Designing a minibinder against a plasmid maintenance system killer protein

The target is the plasmid maintenance system killer protein from Bacteroidaceae.

Target sequence: MEVVFEKEYLRAMYETGQCADKKHRYQPAIIRKYIQTINLMRKLHNVMGLCQYNSLRYEKLKGDKAGLSSVRVNDQYRIEFKEYTEDGETIATICNIVDLSNHYK

Starting binder sequence: GKRKKINFALYEALLDNLDALERRLKEEEDYFPQPGQRQMLIQLVKHMKKYKRQIKKAGSPEEKARAQQKYEESRQMFRELLEFIRRNQ

Modelled complex:
């Protein structure tokens, strides 16, 4: 499925393995897992495929984050994204990455 | 909390009553290993309902055939996801 990035630092991090944005300091292991997770997403046909990887913990978010979906990177981080369905498709086929969020409890 | 067990045979039977299926999926929040699985099943039921309406309203054989195809795709996706959940319980 197609993955696009809402923010430049998210795209650059995926493409280069580096994060130049000092407000978003990620450990190298997190950046590697971020890249691996996006590569997995790109191999799937649509977002229903995310439901078939229990470790991803795919979810449509509620409340103040309604309109976003998420997949797990690890116990502390999630990828948050918007979903878009292409013409003629039943299930979303495009993920627009919005944030690599610290899901701290 | 302790997760309750899904009645897979009932969900399969309710494919013939999509309103009841949607209501039951919405009520059984704690039954699924992941929230996204339940949310996707609900989305697929909503798609099946939409395409059934399009079959009834189709103005041409081509529109009807397209809507029938989309209905069957949604139904098959629902059954595939339900089977995955069943096998991984």
């Amino acid at each position: 499925m197609e993955v696009v990035f809402e923010k430049e630092y998210l795209r650059a991090m995926y493409e280069t393995g580096q994060c130049a944005d000092k407000k978003h300091r990620y450990q190298p292991a997190i950046i590697r897992k971020y890249i691996q997770t996006i590569n997995l997403m790109r191999k799937l046909h649509n977002v229903m495929g995310l439901c078939q990887y229990n470790s991803l913990r795919y979810e449509k978010l509620k409340g103040d984050k309604a309109g976003l979906s998420s997949v797990r990177v690890n116990d502390q981080y999630r990828i948050e994204f918007k979903e878009y369905t292409e013409d003629g498709e039943t299930i979303a086929t495009i993920c627009n990455i919005v944030d690599l969020s610290n899901h701290y409890k | 909390g302790k997760r309750k067990k899904i009645n897979f045979a009932l969900y399969e039977a309710l494919l013939d009553n999509l309103d009841a299926l949607e209501r039951r999926l919405k009520e059984e929040e704690d039954y699924f290993p992941q929230p996204g699985q339940r949310q996707m099943l609900i989305q697929l039921v909503k798609h099946m309902k939409k395409y059934k309406r399009q079959i009834k309203k189709a103005g041409s054989p081509e529109e009807k055939a397209r809507a029938q195809q989309k209905y069957e795709e949604s139904r098959q996706m629902f059954r595939e996801l339900l089977e995955f959940i069943r096998r991984n319980q």

Every structure and binding outcome here is computed, and none is measured.

1. Is mutating binder histidine 47 to leucine likely to gain or lose affinity? Result: Likely neither; predicted affinity holds, and the starting design remains the template. On helix 3, histidine rests against target Thr90 and hydrogen-bonds to its backbone. Leucine keeps the packing but cannot make that bond, and binder Glu29 also loses its salt bridge to target Lys62. Neither polar contact appears essential here.

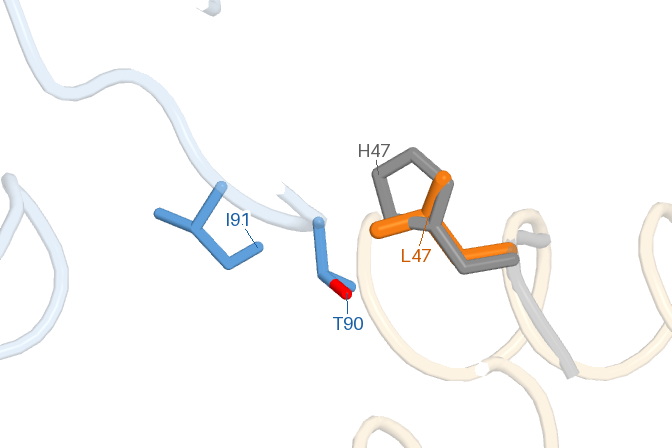
Histidine 47 to leucine near target Thr90 and Ile91, with the old side chain gray, the new one orange and target residues blue. Each close-up shows one of several predicted models, with close polar atoms joined by dashes; the text follows the consensus of the predictions, so the two can differ.

2. Gain, loss or no change from binder tyrosine 51 to phenylalanine? Result: A predicted gain, and this candidate becomes the template. Tyrosine on helix 3 only grazes target Thr90, whereas phenylalanine settles against it. Removing the hydroxyl may let the ring approach more comfortably. The gain comes even though binder Gln34 loses packing and a backbone hydrogen bond at target Asn54.

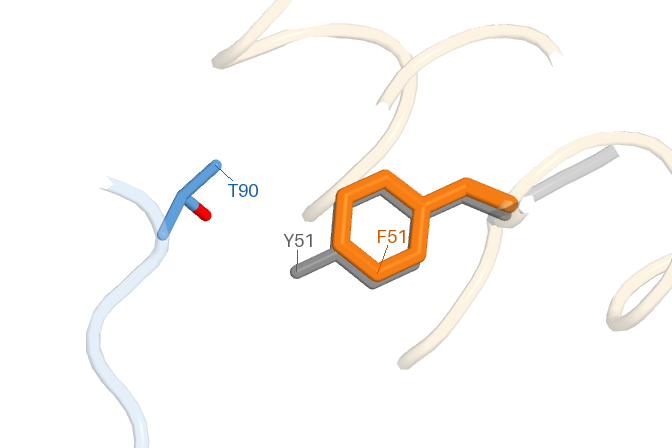
Tyrosine 51 to phenylalanine beside target Thr90.

3. Does binder methionine 77 to phenylalanine leave binding intact? Result: No, it impairs predicted binding, so the template stays. Methionine on helix 4 lies against target Met48; the ring reaches both Met48 and Ile91. Binder Gln34 shifts from target Arg57 to Asn54, and binder Glu73 gains a hydrogen bond to target Thr90. The added contacts do not explain the loss, though a flexible chain may fit here better than a rigid ring.

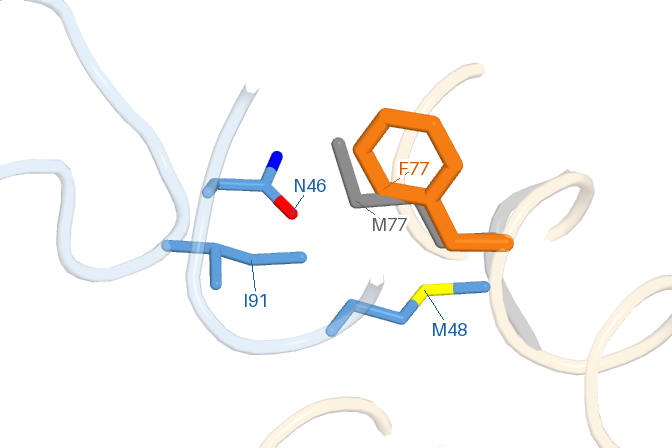
Methionine 77 to phenylalanine near target Asn46, Met48 and Ile91.

4. Does binder glutamine 43 to glutamate improve recognition of the target? Result: No; predicted recognition is about the same, and the template is kept. On helix 3, a hydrogen bond to target Lys60 becomes a salt bridge, while binder Gln34 again trades target Arg57 for Asn54. The cost of drawing charged groups out of water may offset their attraction.

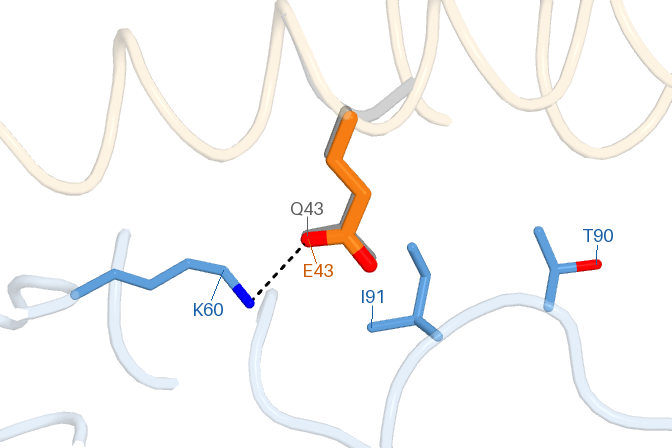
Glutamine 43 to glutamate near target Lys60, Thr90 and Ile91.

5. With histidine 47 to asparagine, does the binder hold onto the target as well as before? Result: Yes, and it is predicted to hold better, making this the template. Asparagine keeps the hydrogen bond to the backbone of target Thr90 without histidine's packing. Binder Lys70 now leans on Thr90, and binder Gln34 recovers its lost contacts with target Asn54. A smaller polar group plausibly supplies the bond while leaving its neighbours more room.

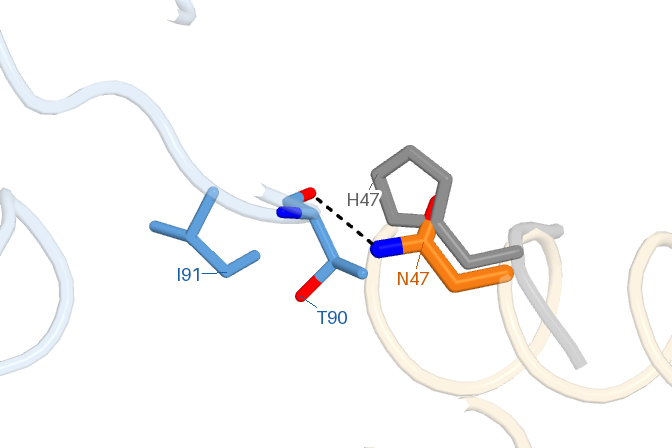
Histidine 47 to asparagine near target Thr90 and Ile91.

6. Is the binder likely to gain or lose affinity from glutamine 43 to glutamate, valine 45 to alanine and glutamine 54 to arginine? Result: It is predicted to gain, and all three helix 3 mutations enter the template. Gln43 now only brushes target Lys60 and Ile91; glutamate forms a salt bridge with the former and packs against the latter. The other positions have no lasting target contact. Glutamate alone is neutral on the earlier template, so the credit cannot be assigned.

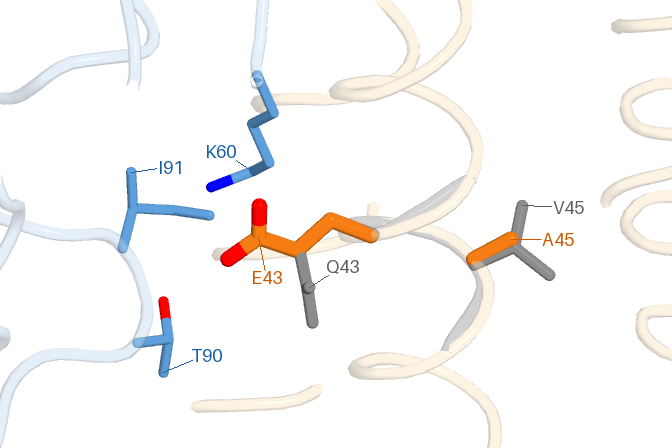
Glutamine 43 to glutamate and valine 45 to alanine, with target Lys60, Thr90 and Ile91.

7. Gain, loss or no change from binder alanine 13 to glycine, lysine 46 to glutamine and arginine 79 to glutamine? Result: A large predicted loss; the template stands. These positions, on helices 1, 3 and 4, engage the target neither before nor after. Yet binder Gln34 moves its backbone bonding from target Asn54 to Cys51, Tyr53 and Tyr58, and binder Phe84 leaves Asn54. Glycine may loosen helix 1, but its effect is not isolated.

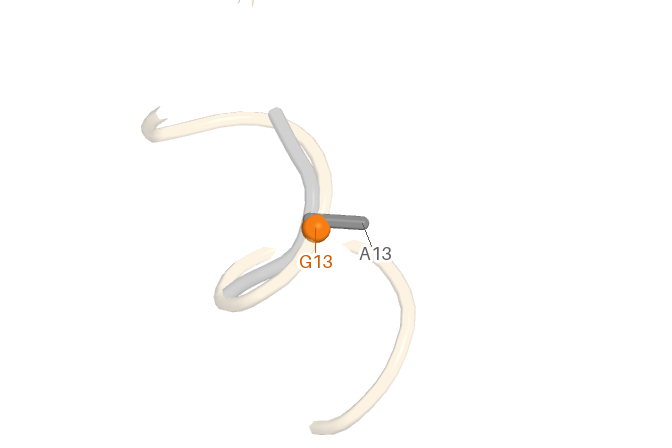
Alanine 13 to glycine, with no target residue close enough to draw.

8. Do binder glutamine 37 to lysine, asparagine 47 to alanine, glutamate 80 to lysine and phenylalanine 84 to proline leave binding intact? Result: No, predicted binding is severely impaired, and none is kept. Lys37 on helix 3 still meets target Cys51 and Asn54 but lacks glutamine's bond to the Cys51 backbone. Ala47 cannot make asparagine's bond to target Thr90. On helix 4, Lys80 preserves contact with target Met48, while Pro84 scarcely reaches target Gln52, where phenylalanine covers Gln52 and Asn54. Binder Gln34 and Lys70 lose contacts too, so several losses may contribute.

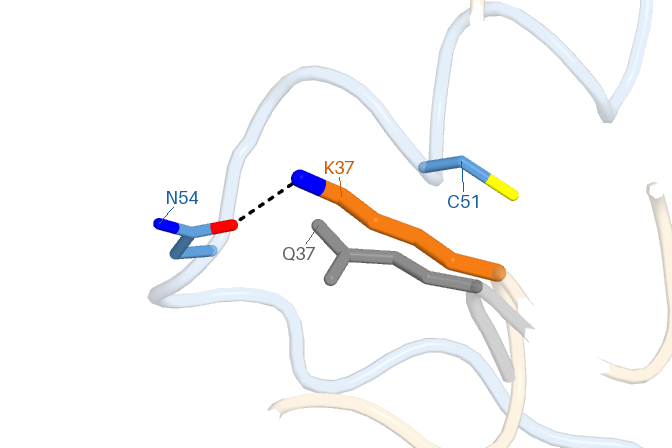
Glutamine 37 to lysine near target Cys51 and Asn54.

9. Does binder serine 60 to glycine improve recognition of the target? Result: No; predicted recognition is essentially unaffected, and the template keeps serine. Neither residue makes lasting contact with the target, and this loop seems to tolerate the extra flexibility.

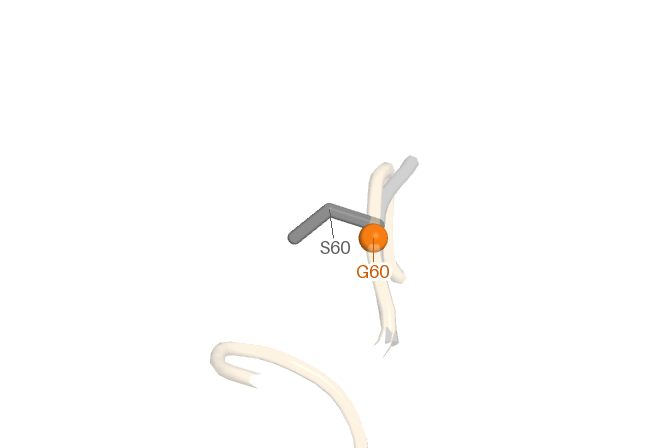
Serine 60 to glycine, with no target residue near enough to show.

10. With isoleucine 42 to leucine, isoleucine 55 to alanine and glutamine 76 to serine, does the binder hold on as well as before? Result: Yes, about as well by prediction; the template is unchanged. These positions on helices 3 and 4 stay outside the interface. Binder Glu80 gains a hydrogen bond to target Gln52, without evident net benefit.

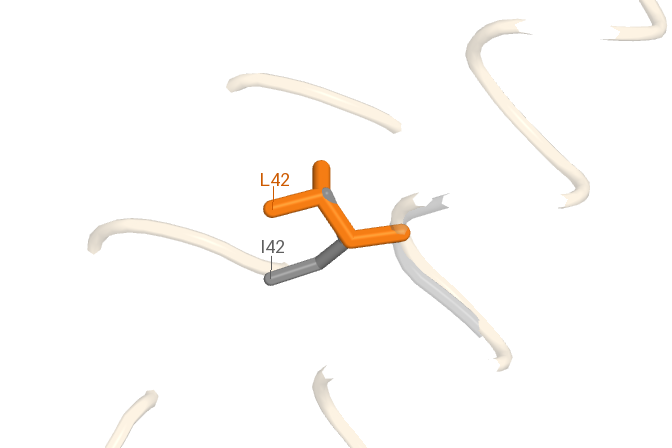
Isoleucine 42 to leucine, with no target residue close enough to draw.

11. Is the binder likely to gain or lose affinity from glutamine 34 to asparagine, asparagine 47 to leucine and lysine 57 to glutamine? Result: It is predicted to lose affinity, so the template stays. From its loop, Gln34 hydrogen-bonds to target Asn54 and lies against Asn54 and Arg57; the shorter asparagine only skims those residues and Tyr58. Leu47 swaps the bond to target Thr90 for packing, binder position 57 stays out of contact, and binder Met77 picks up target Ile91. The lost hydrogen bonds are plausible causes, though the mutations are not separated.

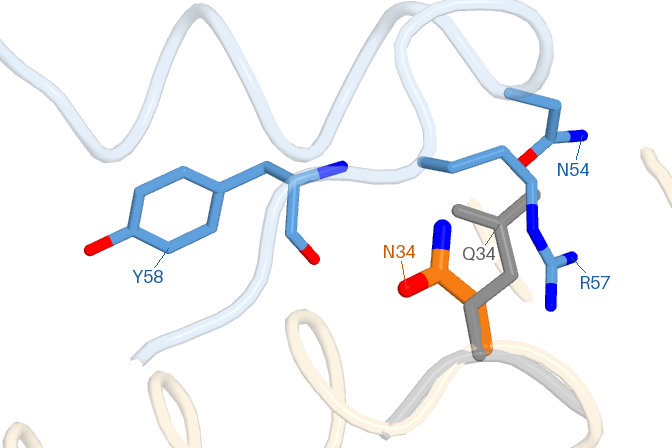
Glutamine 34 to asparagine near target Asn54, Arg57 and Tyr58.

12. Gain, loss or no change from binder lysine 4 to proline? Result: A predicted loss, and lysine stays. This loop position has no stable contact with the target in either form, so the contacts offer no explanation. Proline's restricted backbone or the missing charge might act indirectly.

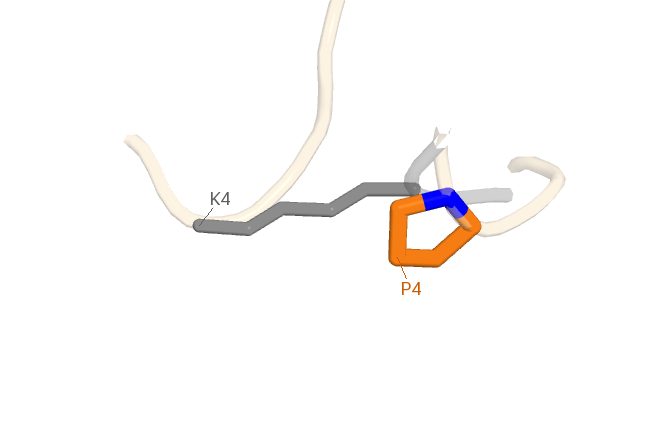
Lysine 4 to proline, with no target residue near enough to show.

13. Do binder glycine 36 to alanine, glutamate 43 to lysine and methionine 77 to leucine leave binding intact? Result: No, predicted binding is far worse, and the candidate is dropped. In the template, Gly36 on helix 3 bonds backbone to backbone with target Tyr58, Glu43 meets target Lys60 and Ile91, and Met77 rests on target Met48. The candidate cannot be placed reliably on the target, so its contacts are unknown. Alanine might crowd the backbone pairing, lysine might repel Lys60, and branched leucine might fit poorly.

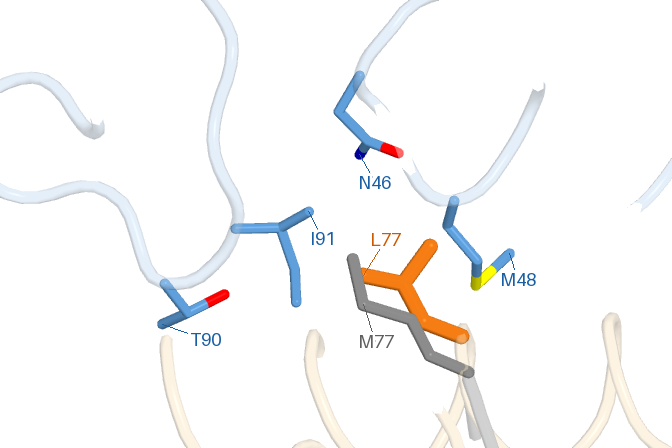
Methionine 77 to leucine, with target Asn46, Met48, Thr90 and Ile91.

14. Do binder phenylalanine 51 to valine, lysine 70 to phenylalanine and phenylalanine 84 to leucine improve recognition? Result: No, predicted recognition worsens greatly; the template stands. Position 51 and helix 4's position 70 both let go of target Thr90, and Leu84 contacts target Met48 and Gln52 instead of Gln52 and Asn54. Binder Pro33 and Gln34 find new contacts, but binder Met40 leaves target Cys51 and the Glu43 salt bridge breaks. Together the mutations seem to unsettle much of the interface.

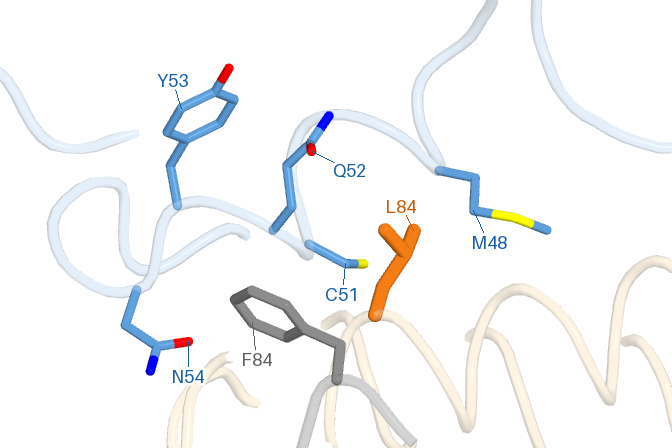
Phenylalanine 84 to leucine near target Met48, Cys51, Gln52, Tyr53 and Asn54.

15. With leucine 10 to lysine, leucine 18 to proline, glutamine 69 to arginine and glutamate 72 to glutamine, does the binder hold on as well as before? Result: Yes, and even better in the prediction; this becomes the template. None of these positions, on helices 1, 2 and 4, steadily touches the target before or after, and binder Lys70 loses its packing against target Thr90. The contacts do not explain the gain, which comes despite proline's usual tendency to disrupt helices.

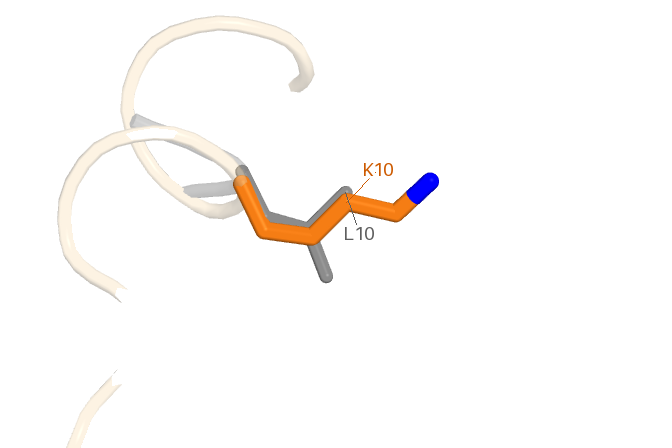
Leucine 10 to lysine, with no target residue close enough to draw.

16. Is the binder likely to gain or lose affinity from lysine 46 to glutamine, lysine 57 to asparagine and proline 61 to lysine? Result: It is predicted to lose affinity, and the template is retained. Old and new residues alike, on helices 3 and 4, lack lasting target contacts, leaving the loss unexplained. Lysine 46 to glutamine also appears in candidate 7, but is never tested alone.

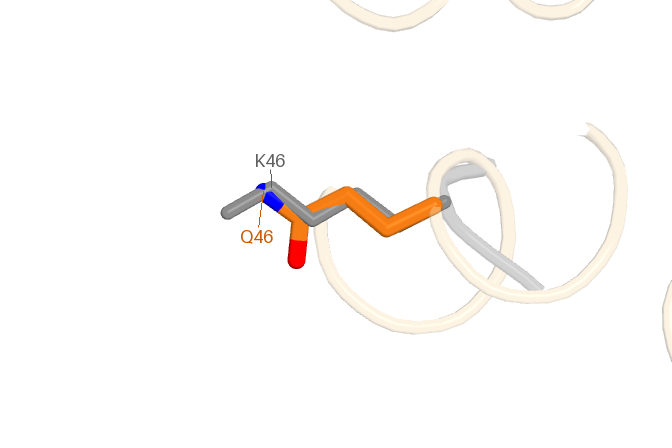
Lysine 46 to glutamine, with no target residue near enough to show.

The best design is candidate 15, which also carries the mutations of candidates 2, 5 and 6. It is predicted to bind far better than the starting design, and its interface is modelled with confidence.

Final binder sequence: GKRKKINFAKYEALLDNPDALERRLKEEEDYFPQPGQRQMLIELAKNMKKFKRRIKKAGSPEEKARAQRKYQESRQMFRELLEFIRRNQ

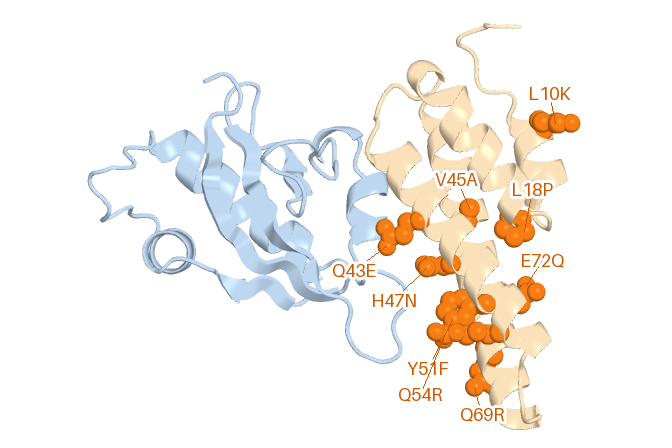
The final complex, with the target pale blue, the binder pale orange and side chains that differ from the start as orange spheres.

What, then, does this target want? The predictions favor nonpolar packing by binder Met40, Leu44, Met77 and Leu81 across target Val47, Met48, Cys51 and Ile91, although only position 77 among these is varied. Beside target Thr90, they favor a ring without a hydroxyl at binder position 51 and a small hydrogen-bonding amide at 47. On less direct evidence, they favor the binder's long amides Gln34 and Gln37 near target Asn54, tiny Gly36 against target Tyr58, acidic Glu43 facing target Lys60, and aromatic Phe84 over target Gln52 and Asn54.

In the binder, the predictions disfavor phenylalanine at 77 and proline at 4. They also disfavor the combinations that shorten Gln34, replace Phe84, put glycine at 13 or set a lysine opposite target Lys60. Added contacts do not guarantee better predicted binding, and mutations outside the interface can move it either way.